# Substitutions in a minibinder against a Nicotiana cystatin domain-containing protein

Target sequence: MEEVQIRISQGPLIRKVTVKTNTTILMMILLCMRAVRRMSRELQDEYNRQVDESEGFDITLDLTLGAGIGAPILPQRGNEGDPIFVDLSRRAIENFNSQNATTYRYVKNVTVNTSYAAGMWCYITFEARDADANATTDDDSSALKTFQALAWWGIDGERDVRYCRFKKPSTH

Starting binder, 65 residues: DEELEEILKEMKETRKKAKKIEEELKEEAEKTGSEILEMIAEELKEPISVLEKLIMKLMMYIEKN

The predicted pose of the binder on its target:
């Protein structure tokens, strides 16, 4: 068993931080955490392929057992309509409209994948409807378009859209 | 809820303190050449990441409710 005592200063206040480490137990905990983060090679290859092919927007792997703590991109199944994701999608389509001189209006989220860091990266696939196209056609479905947005929700409350685009065609 | 916002504030403050400890350990490790202090600083990254994830989950809960 190893014990490390660390003195930490916070201005005029000095704190003692005692770290008591049993090397075997710490190694077991670290190996468990690494095993949770360290996917098998086969899963890593498939995960990397899904990320590379879809840019993070299409993740079908079930990483719940192997994706506890860390930064993998994980599906938010059942939470696509949560207010934060809706707000980020609305911001994304507003940015797209401004950059492209379009009038798309948010309809709904289709998929949301997230990656945690000091904040949350959000890979959102959502639908929006072209208000101008509706004025010229009877076919409501022709005005409905699918978009992909990458957005950031920071730990200090920031909400930033990195990009928003028409969904890329499936390679399938 | 004011109680959840206070808890969130405390979690964010704890995260800041933990990151400061990590930085100070890393600086001391560089100054002294201590492999043990470098190891401890490196190992703090995981608990800090967990805390950051929990902060974001609580922020999401507050936003939803």
């Amino acid at each position: 068993m190893e014990e490390v005592q660390i003195r930490i200063s916070q201005g005029p206040l000095i704190r003692k931080v005692t770290v008591k480490t049993n090397t075997t137990i710490l190694m077991m905990i670290l190996l468990c955490m690494r095993a949770v983060r360290r996917m098998s090679r086969e899963l890593q290859d498939e995960y990397n392929r899904q990320v590379d092919e879809s840019e993070g927007f299409d993740i079908t792997l079930d990483l719940t057992l192997g994706a506890g703590i860390g930064a993998p991109i994980l599906p938010q199944r059942g939470n696509e309509g949560d207010p934060i994701f809706v707000d980020l999608s609305r911001r994304a389509i507003e940015n797209f409209n401004s950059q492209n001189a379009t009038t798309y209006r948010y309809v709904k989220n289709v998929t949301v994948n997230t990656s945690y860091a000091a904040g949350m990266w959000c890979y959102i696939t959502f639908e929006a409807r072209d208000a101008d196209a509706n004025a010229t056609t009877d076919d409501d479905s022709s005005a409905l378009k699918t978009f992909q947005a990458l957005a950031w929700w920071g730990i200090d409350g920031e909400r930033d859209v990195r990009y928003c685009r028409f969904k890329k065609p499936s390679t399938h | 809820d004011e109680e959840l916002e206070e808890i969130l504030k405390e979690m964010k403050e704890t995260r800041k303190k933990a990151k400061k400890i990590e930085e100070e350990l890393k600086e001391e490790a560089e100054k002294t050449g201590s492999e043990i202090l470098e190891m401890i600083a490196e190992e703090l990254k995981e608990p800090i990441s967990v805390l950051e994830k929990l902060i974001m989950k609580l922020m999401m809960y507050i936003e939803k409710n």

The target was a cystatin domain-containing protein from Nicotiana, possibly just one domain of it. In the starting model, the binder's second helix lay across target strand residues Y116, M120 and W153 and loop residue I155, with salt bridges to target D82 and R159. The first helix also reached target I155. All structures and binding outcomes here were computed, not measured.

## E52V/K53M

E52V/K53M gave a predicted gain and was carried forward. On helix 2, binder E52 had rested against target A118 and I155, whereas valine met Y116, A117, G119 and I155. Methionine at 53 kept lysine's contact with target Y116. Removing charges from this largely nonpolar surface probably helped, although the pair did not separate the two contributions.

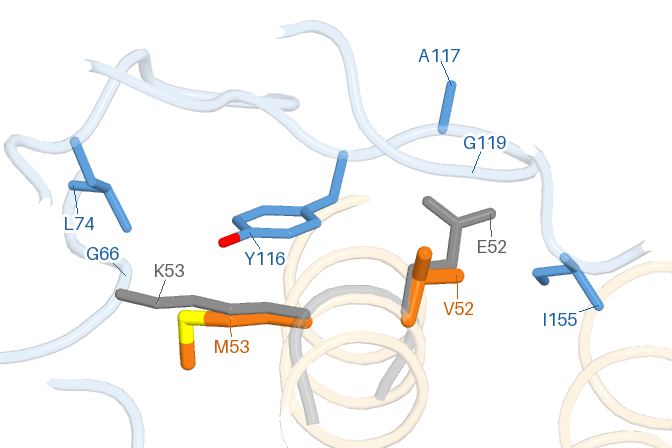
E52V/K53M, with old side chains in gray, new ones in orange and target residues, including Y116, A117, G119 and I155, in blue. The close-ups each come from a single predicted structure, whose polar contacts are dashed; the text goes by what most predictions agree on, which may be fewer bonds.

## E43M

E43M left predicted binding about the same and was not kept. This helix 2 position exchanged a salt bridge with target R38 for packing against target M33, while binder P47 lost its own contact with M33. The gains and losses may have cancelled.

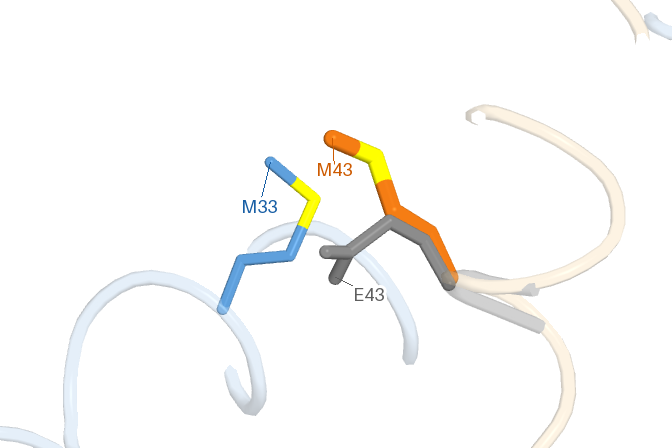
E43M beside target M33.

## T14I/M53H

The modelled interaction got weaker with T14I/M53H. On helix 1, position 14 touched target I25 before and after. Histidine at 53 kept target Y116 and added L65, but neighboring binder V52 lost contact with Y116. A rigid, polar ring may fit here less well than methionine, though T14I could have contributed.

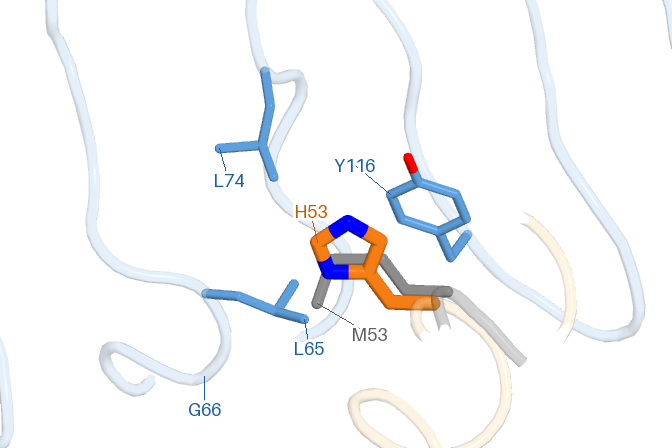
M53H among target L65, G66, L74 and Y116.

## S49R

S49R was predicted to be advantageous and joined the best design so far. Serine, on helix 2, had only grazed target G70, A71 and Y116, and arginine packed against them. No salt bridge appeared, so the benefit plausibly came from the longer side chain's reach.

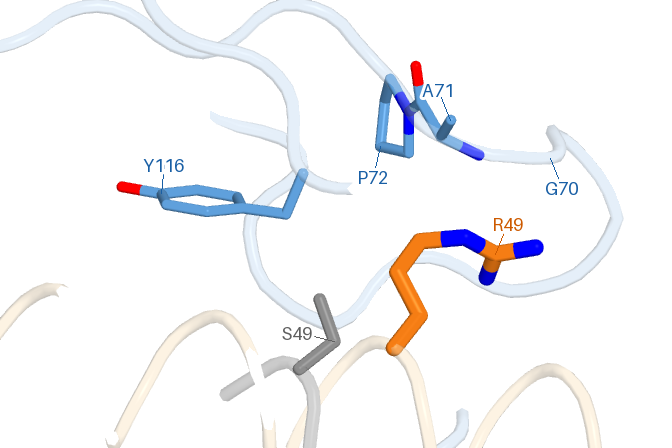
S49R with target G70, A71, P72 and Y116.

## E24Q

E24Q was predicted to be tolerated, without a gain, and was not adopted. Neither side chain had a stable target partner from this helix 1 position. The binder shifted and lost contacts with target I25, C32 and M33, with no evident net cost.

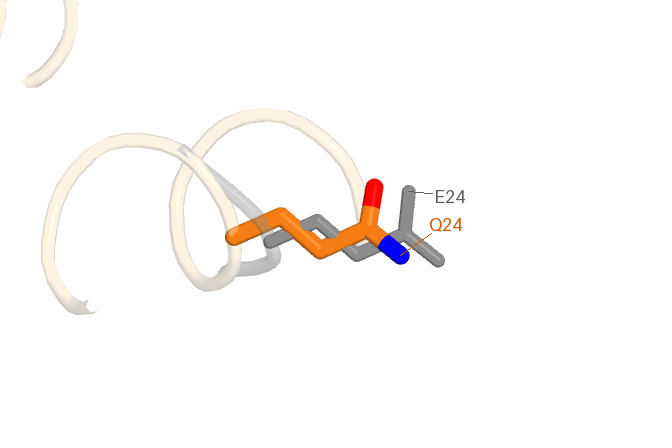
E24Q, with no target residue near enough to show.

## E2V

Predicted binding was essentially unchanged by E2V, so glutamate stayed. Near the start of helix 1, neither residue engaged the target consistently, which presumably left the added hydrophobic surface with nothing to do.

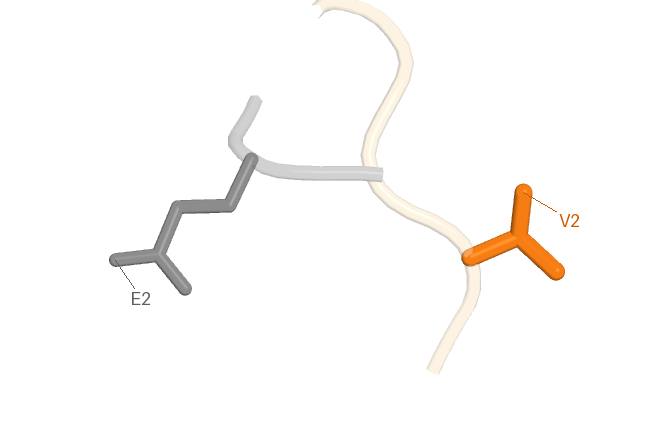
E2V, with no target residue within drawing range.

## V52F/M59S

V52F/M59S caused a large predicted loss. Binder V52 had sat against target A117 and G119, and binder M59, further along helix 2, against target W153 and I155. The variant could not be placed reliably on the target. Phenylalanine may have crowded one spot while serine left the other underfilled.

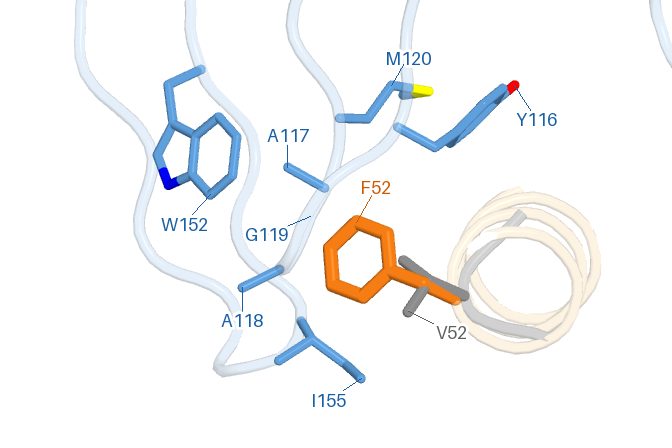
V52F overlaid on the earlier pose, near target Y116, A117, G119 and I155.

## V52H

V52H alone was predicted to bind much more weakly. Histidine touched target Y116 through G119 and I155, and even hydrogen-bonded to the G119 backbone. However, binder R49, I55 and M56 lost contacts with target Y116, I155 and G154, respectively. The larger, polar ring apparently made its own contacts at the expense of the packing around it.

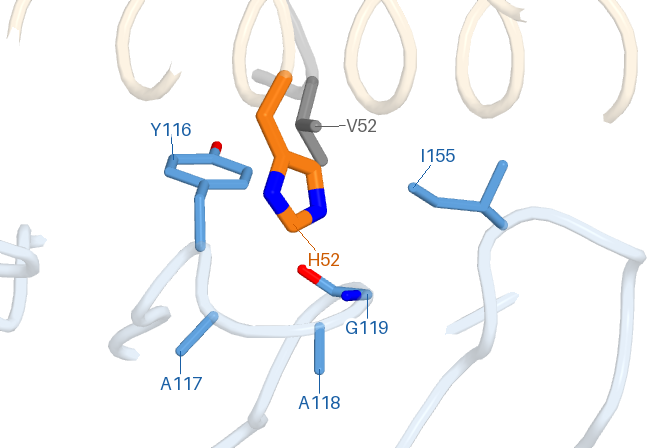
V52H against target Y116 through G119 and I155.

## E35K/V52E

E35K/V52E was predicted to be severely damaging. Binder E35, on helix 2, had lacked a regular target partner, while V52 had packed against target A117 and G119. No dependable binding arrangement emerged. Returning a charge to 52 is the likelier cause, although the starting design had docked with glutamate there and E35K was not tested alone.

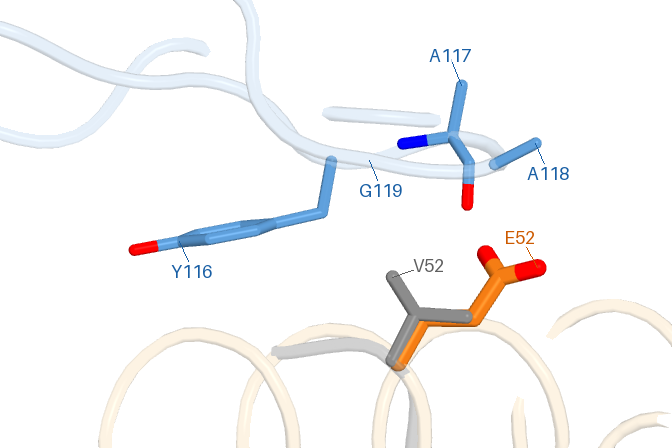
V52E superimposed on the earlier pose, beside target Y116 through G119.

## R15E/R49H

A predicted loss followed R15E/R49H. Binder position 15, on helix 1, still touched target I155. Histidine at 49 retained target G70, A71 and Y116, adding A117 and a hydrogen bond to the G70 backbone. These contacts do not explain the loss, and either arginine replacement could have been responsible.

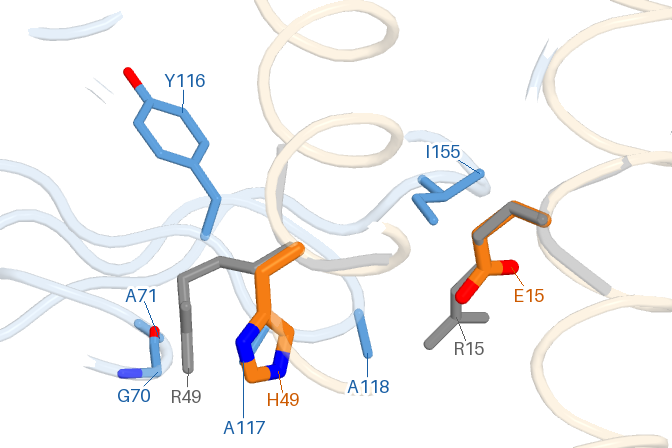
R15E/R49H with target G70, A71, Y116, A117, A118 and I155.

## P47F/M60F

With P47F/M60F, the modelled interaction became far weaker. On helix 2, binder P47 had touched target M33, but phenylalanine found no lasting partner. At 60, the ring kept target I84, F85 and W153 and traded M120 for D82. The binder also shifted, separating its R49 from target G70 and Y116. Either bulky ring may have disturbed how the helix sat.

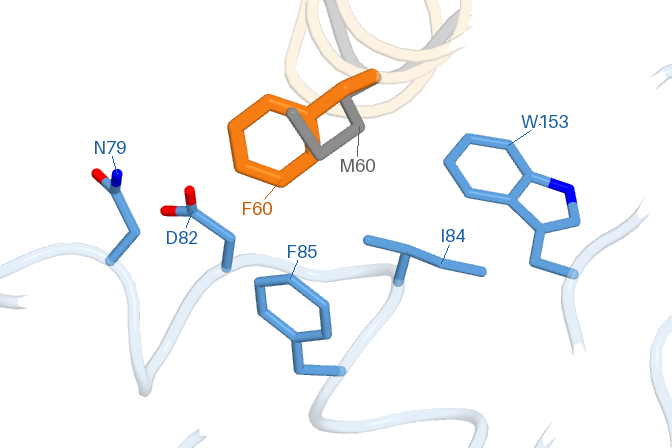
M60F near target D82, I84, F85 and W153.

## R49F

R49F was predicted to bind more weakly. Phenylalanine kept target A71 and Y116 but exchanged G70 for P72, and binder M56 lost target G154. Since arginine outperformed both serine and phenylalanine, this target loop seems to suit a long, flexible side chain with a polar tip more than bulk alone.

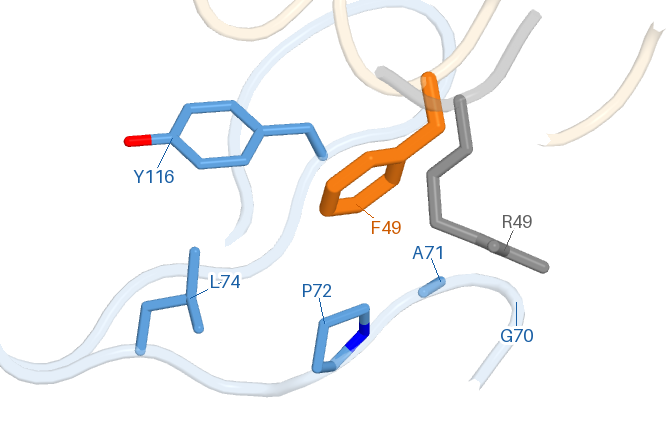
R49F beside target G70, A71, P72 and Y116.

## M53P/K64M

M53P/K64M brought a steep predicted loss. Binder M53 had packed against target T64 and Y116, while binder K64, at the end of helix 2, had a salt bridge to target D82 and touched P83. The variant's placement was too uncertain to read new contacts. Proline probably disrupted the helix's backbone hydrogen bonding, and methionine could not supply the salt bridge, but the two effects were not separated.

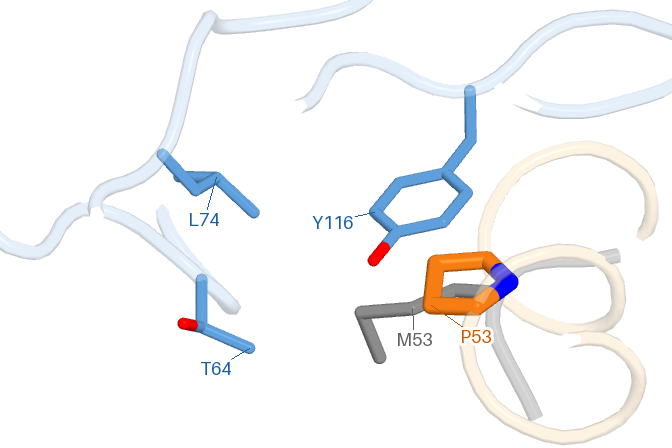
M53P laid over the earlier pose, near target T64, L74 and Y116.

## R15W/I21T

R15W/I21T was predicted to bind more tightly, and both helix 1 substitutions entered the best design so far. Tryptophan kept arginine's contact with target I155 and added A118, plausibly covering these nonpolar loop residues better. Binder position 21, previously without a consistent partner, now brushed target V19, K20 and T21.

Elsewhere, binder L44 met target I29 and binder E46 hydrogen-bonded to the target G66 backbone, while binder R49 lost target Y116. Neither substitution can be credited alone.

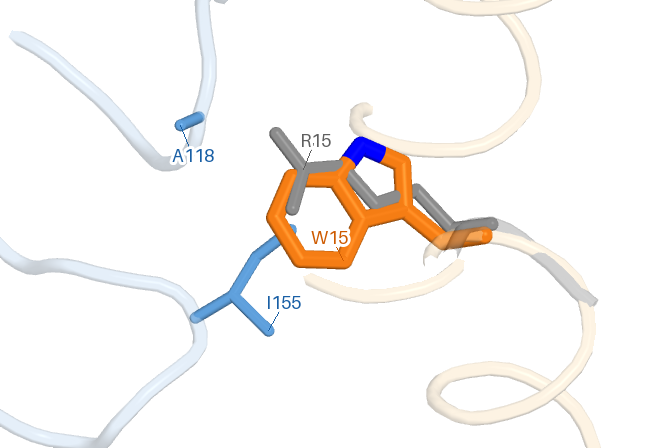
R15W next to target A118 and I155.

## K17E/M59Q

K17E/M59Q weakened the modelled interaction. On helix 1, glutamate at 17 packed against target I25, which lysine had only skimmed. Glutamine at 59 kept target W153 but lost I155, and the hydrogen bond from binder E46 disappeared. A polar amide may be a poor replacement for methionine on this hydrophobic patch, though K17E may share the blame.

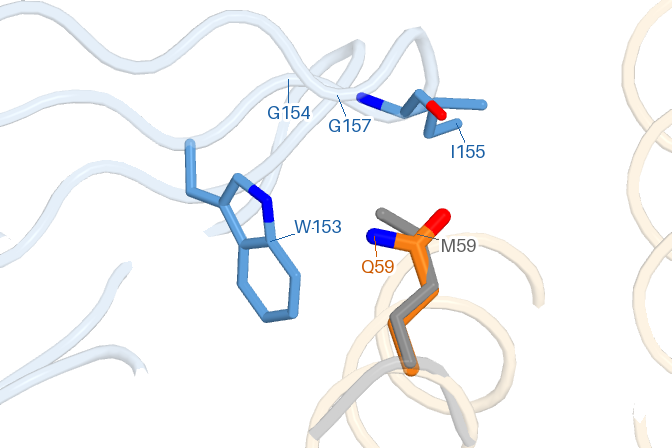
M59Q with target W153, G154, I155 and G157.

## K17Q/M60S

K17Q/M60S was predicted to be roughly neutral and was not retained. Binder position 17 went from lightly touching target I25 to contacting M1. Serine at 60 gave up target I84, F85 and M120, kept W153 and hydrogen-bonded to D82. That polar contact may have offset the lost packing.

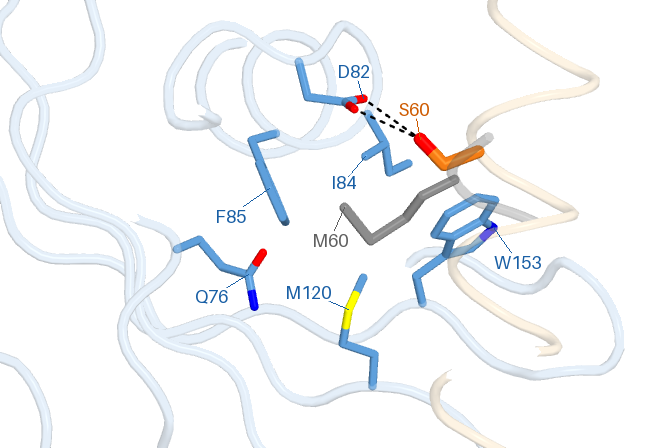
M60S among target D82, I84, F85, M120 and W153.

## K17Q/E43M

Neither a predicted gain nor a loss came from K17Q/E43M, and the best design so far stood. Glutamine at 17 remained peripheral, just reaching target N22 and I25. Methionine at 43 firmed up a marginal contact with target M33, which again brought no clear benefit.

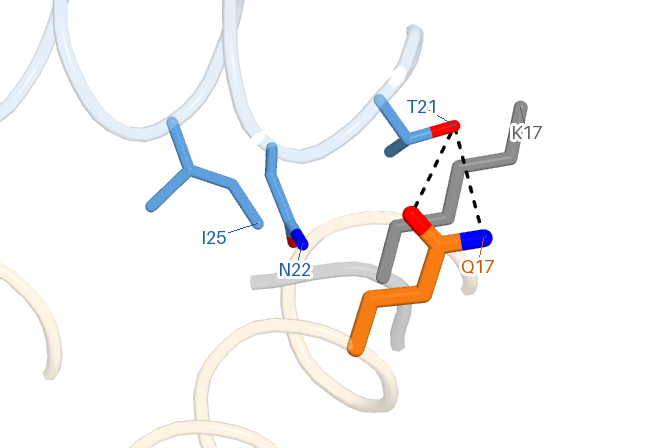
K17Q near target T21, N22 and I25.

## T21Y

The binder substitution T21Y was predicted to be tolerated but no better, so threonine stayed. Tyrosine replaced glancing contacts along target V19 to T21 with packing against V19. Accepting such different sizes suggests that this position has spare room.

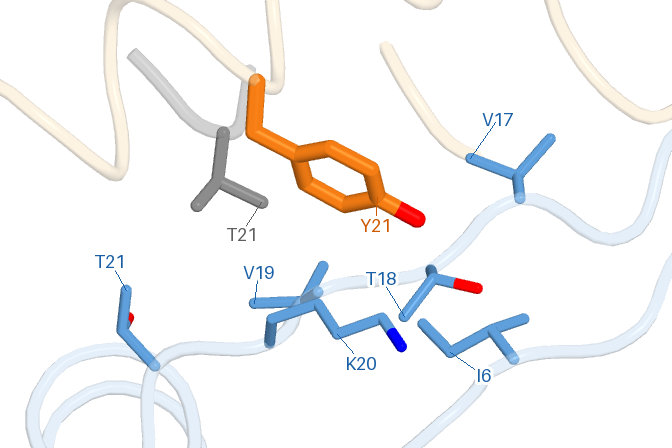
Binder T21Y beside target residues including V19, K20 and T21.

## M59T

M59T was predicted to be highly damaging. Threonine still touched target W153 but no longer reached I155, and binder L44, M56 and M60 lost contacts with target I29, G154 and M120, respectively. This single substitution suggests that position 59 needs a long nonpolar side chain, consistent with the losses in the paired variants carrying serine or glutamine there.

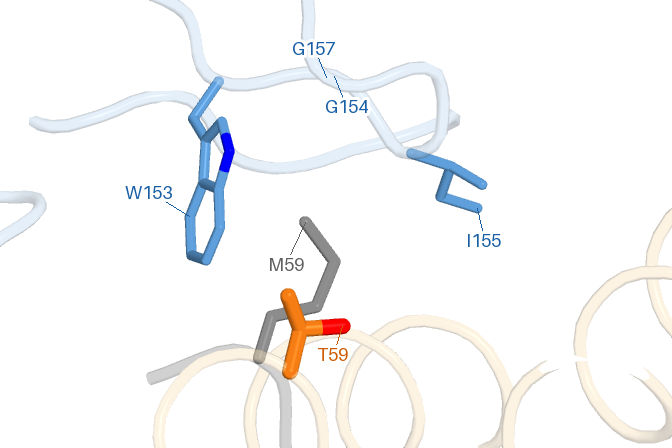
M59T facing target W153, G154, I155 and G157.

## The final design: R15W/I21T/S49R/E52V/K53M

The best design overall combined E52V/K53M, S49R and R15W/I21T. It was predicted to bind far more tightly than the start, with a confidently modelled interface.

Final sequence: DEELEEILKEMKETWKKAKKTEEELKEEAEKTGSEILEMIAEELKEPIRVLVMLIMKLMMYIEKN

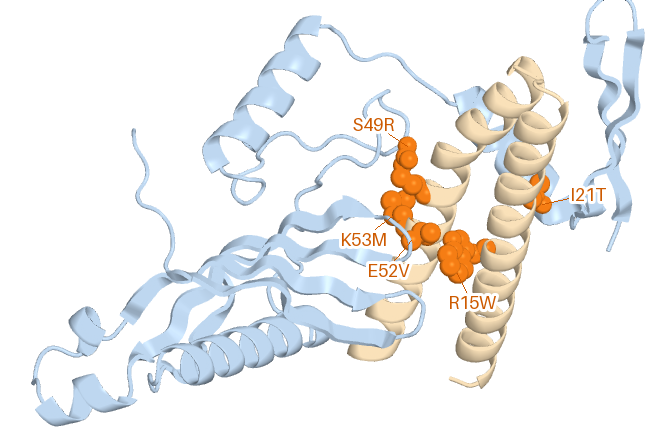
The final complex, with the target pale blue, the binder pale orange and the substituted side chains as orange spheres.

## What this target wants from a binder

The predictions favor a nonpolar face on helix 2, laid across target Y116 to M120 and W153 to I155. On the binder, that means compact valine at 52 and long, flexible methionine at 59, the two core choices backed by single substitutions. Binder M53 and the unchanged I55 and M56 complete the face. M60 extends it toward target I84 and F85, although serine was tolerated there alongside K17Q.

Around this core, the models prefer arginine at binder 49 against the target G70–A71 loop. They also favor tryptophan at binder 15 over target A118 and I155, tested only together with threonine at 21. Binder E63 and K64 form salt bridges to target R159 and D82, though their individual value was not isolated.

The predictions argue against bulky or charged residues at 52, short or polar ones at 59 and aromatic replacements at 49. Paired variants also caution against histidine or proline at 53, and against phenylalanine at both 47 and 60. Little changed with the substitutions tried at binder 2, 24 and 43. Extra contacts often brought no predicted gain, so judge a new side chain by whether the surrounding interface stays seated too.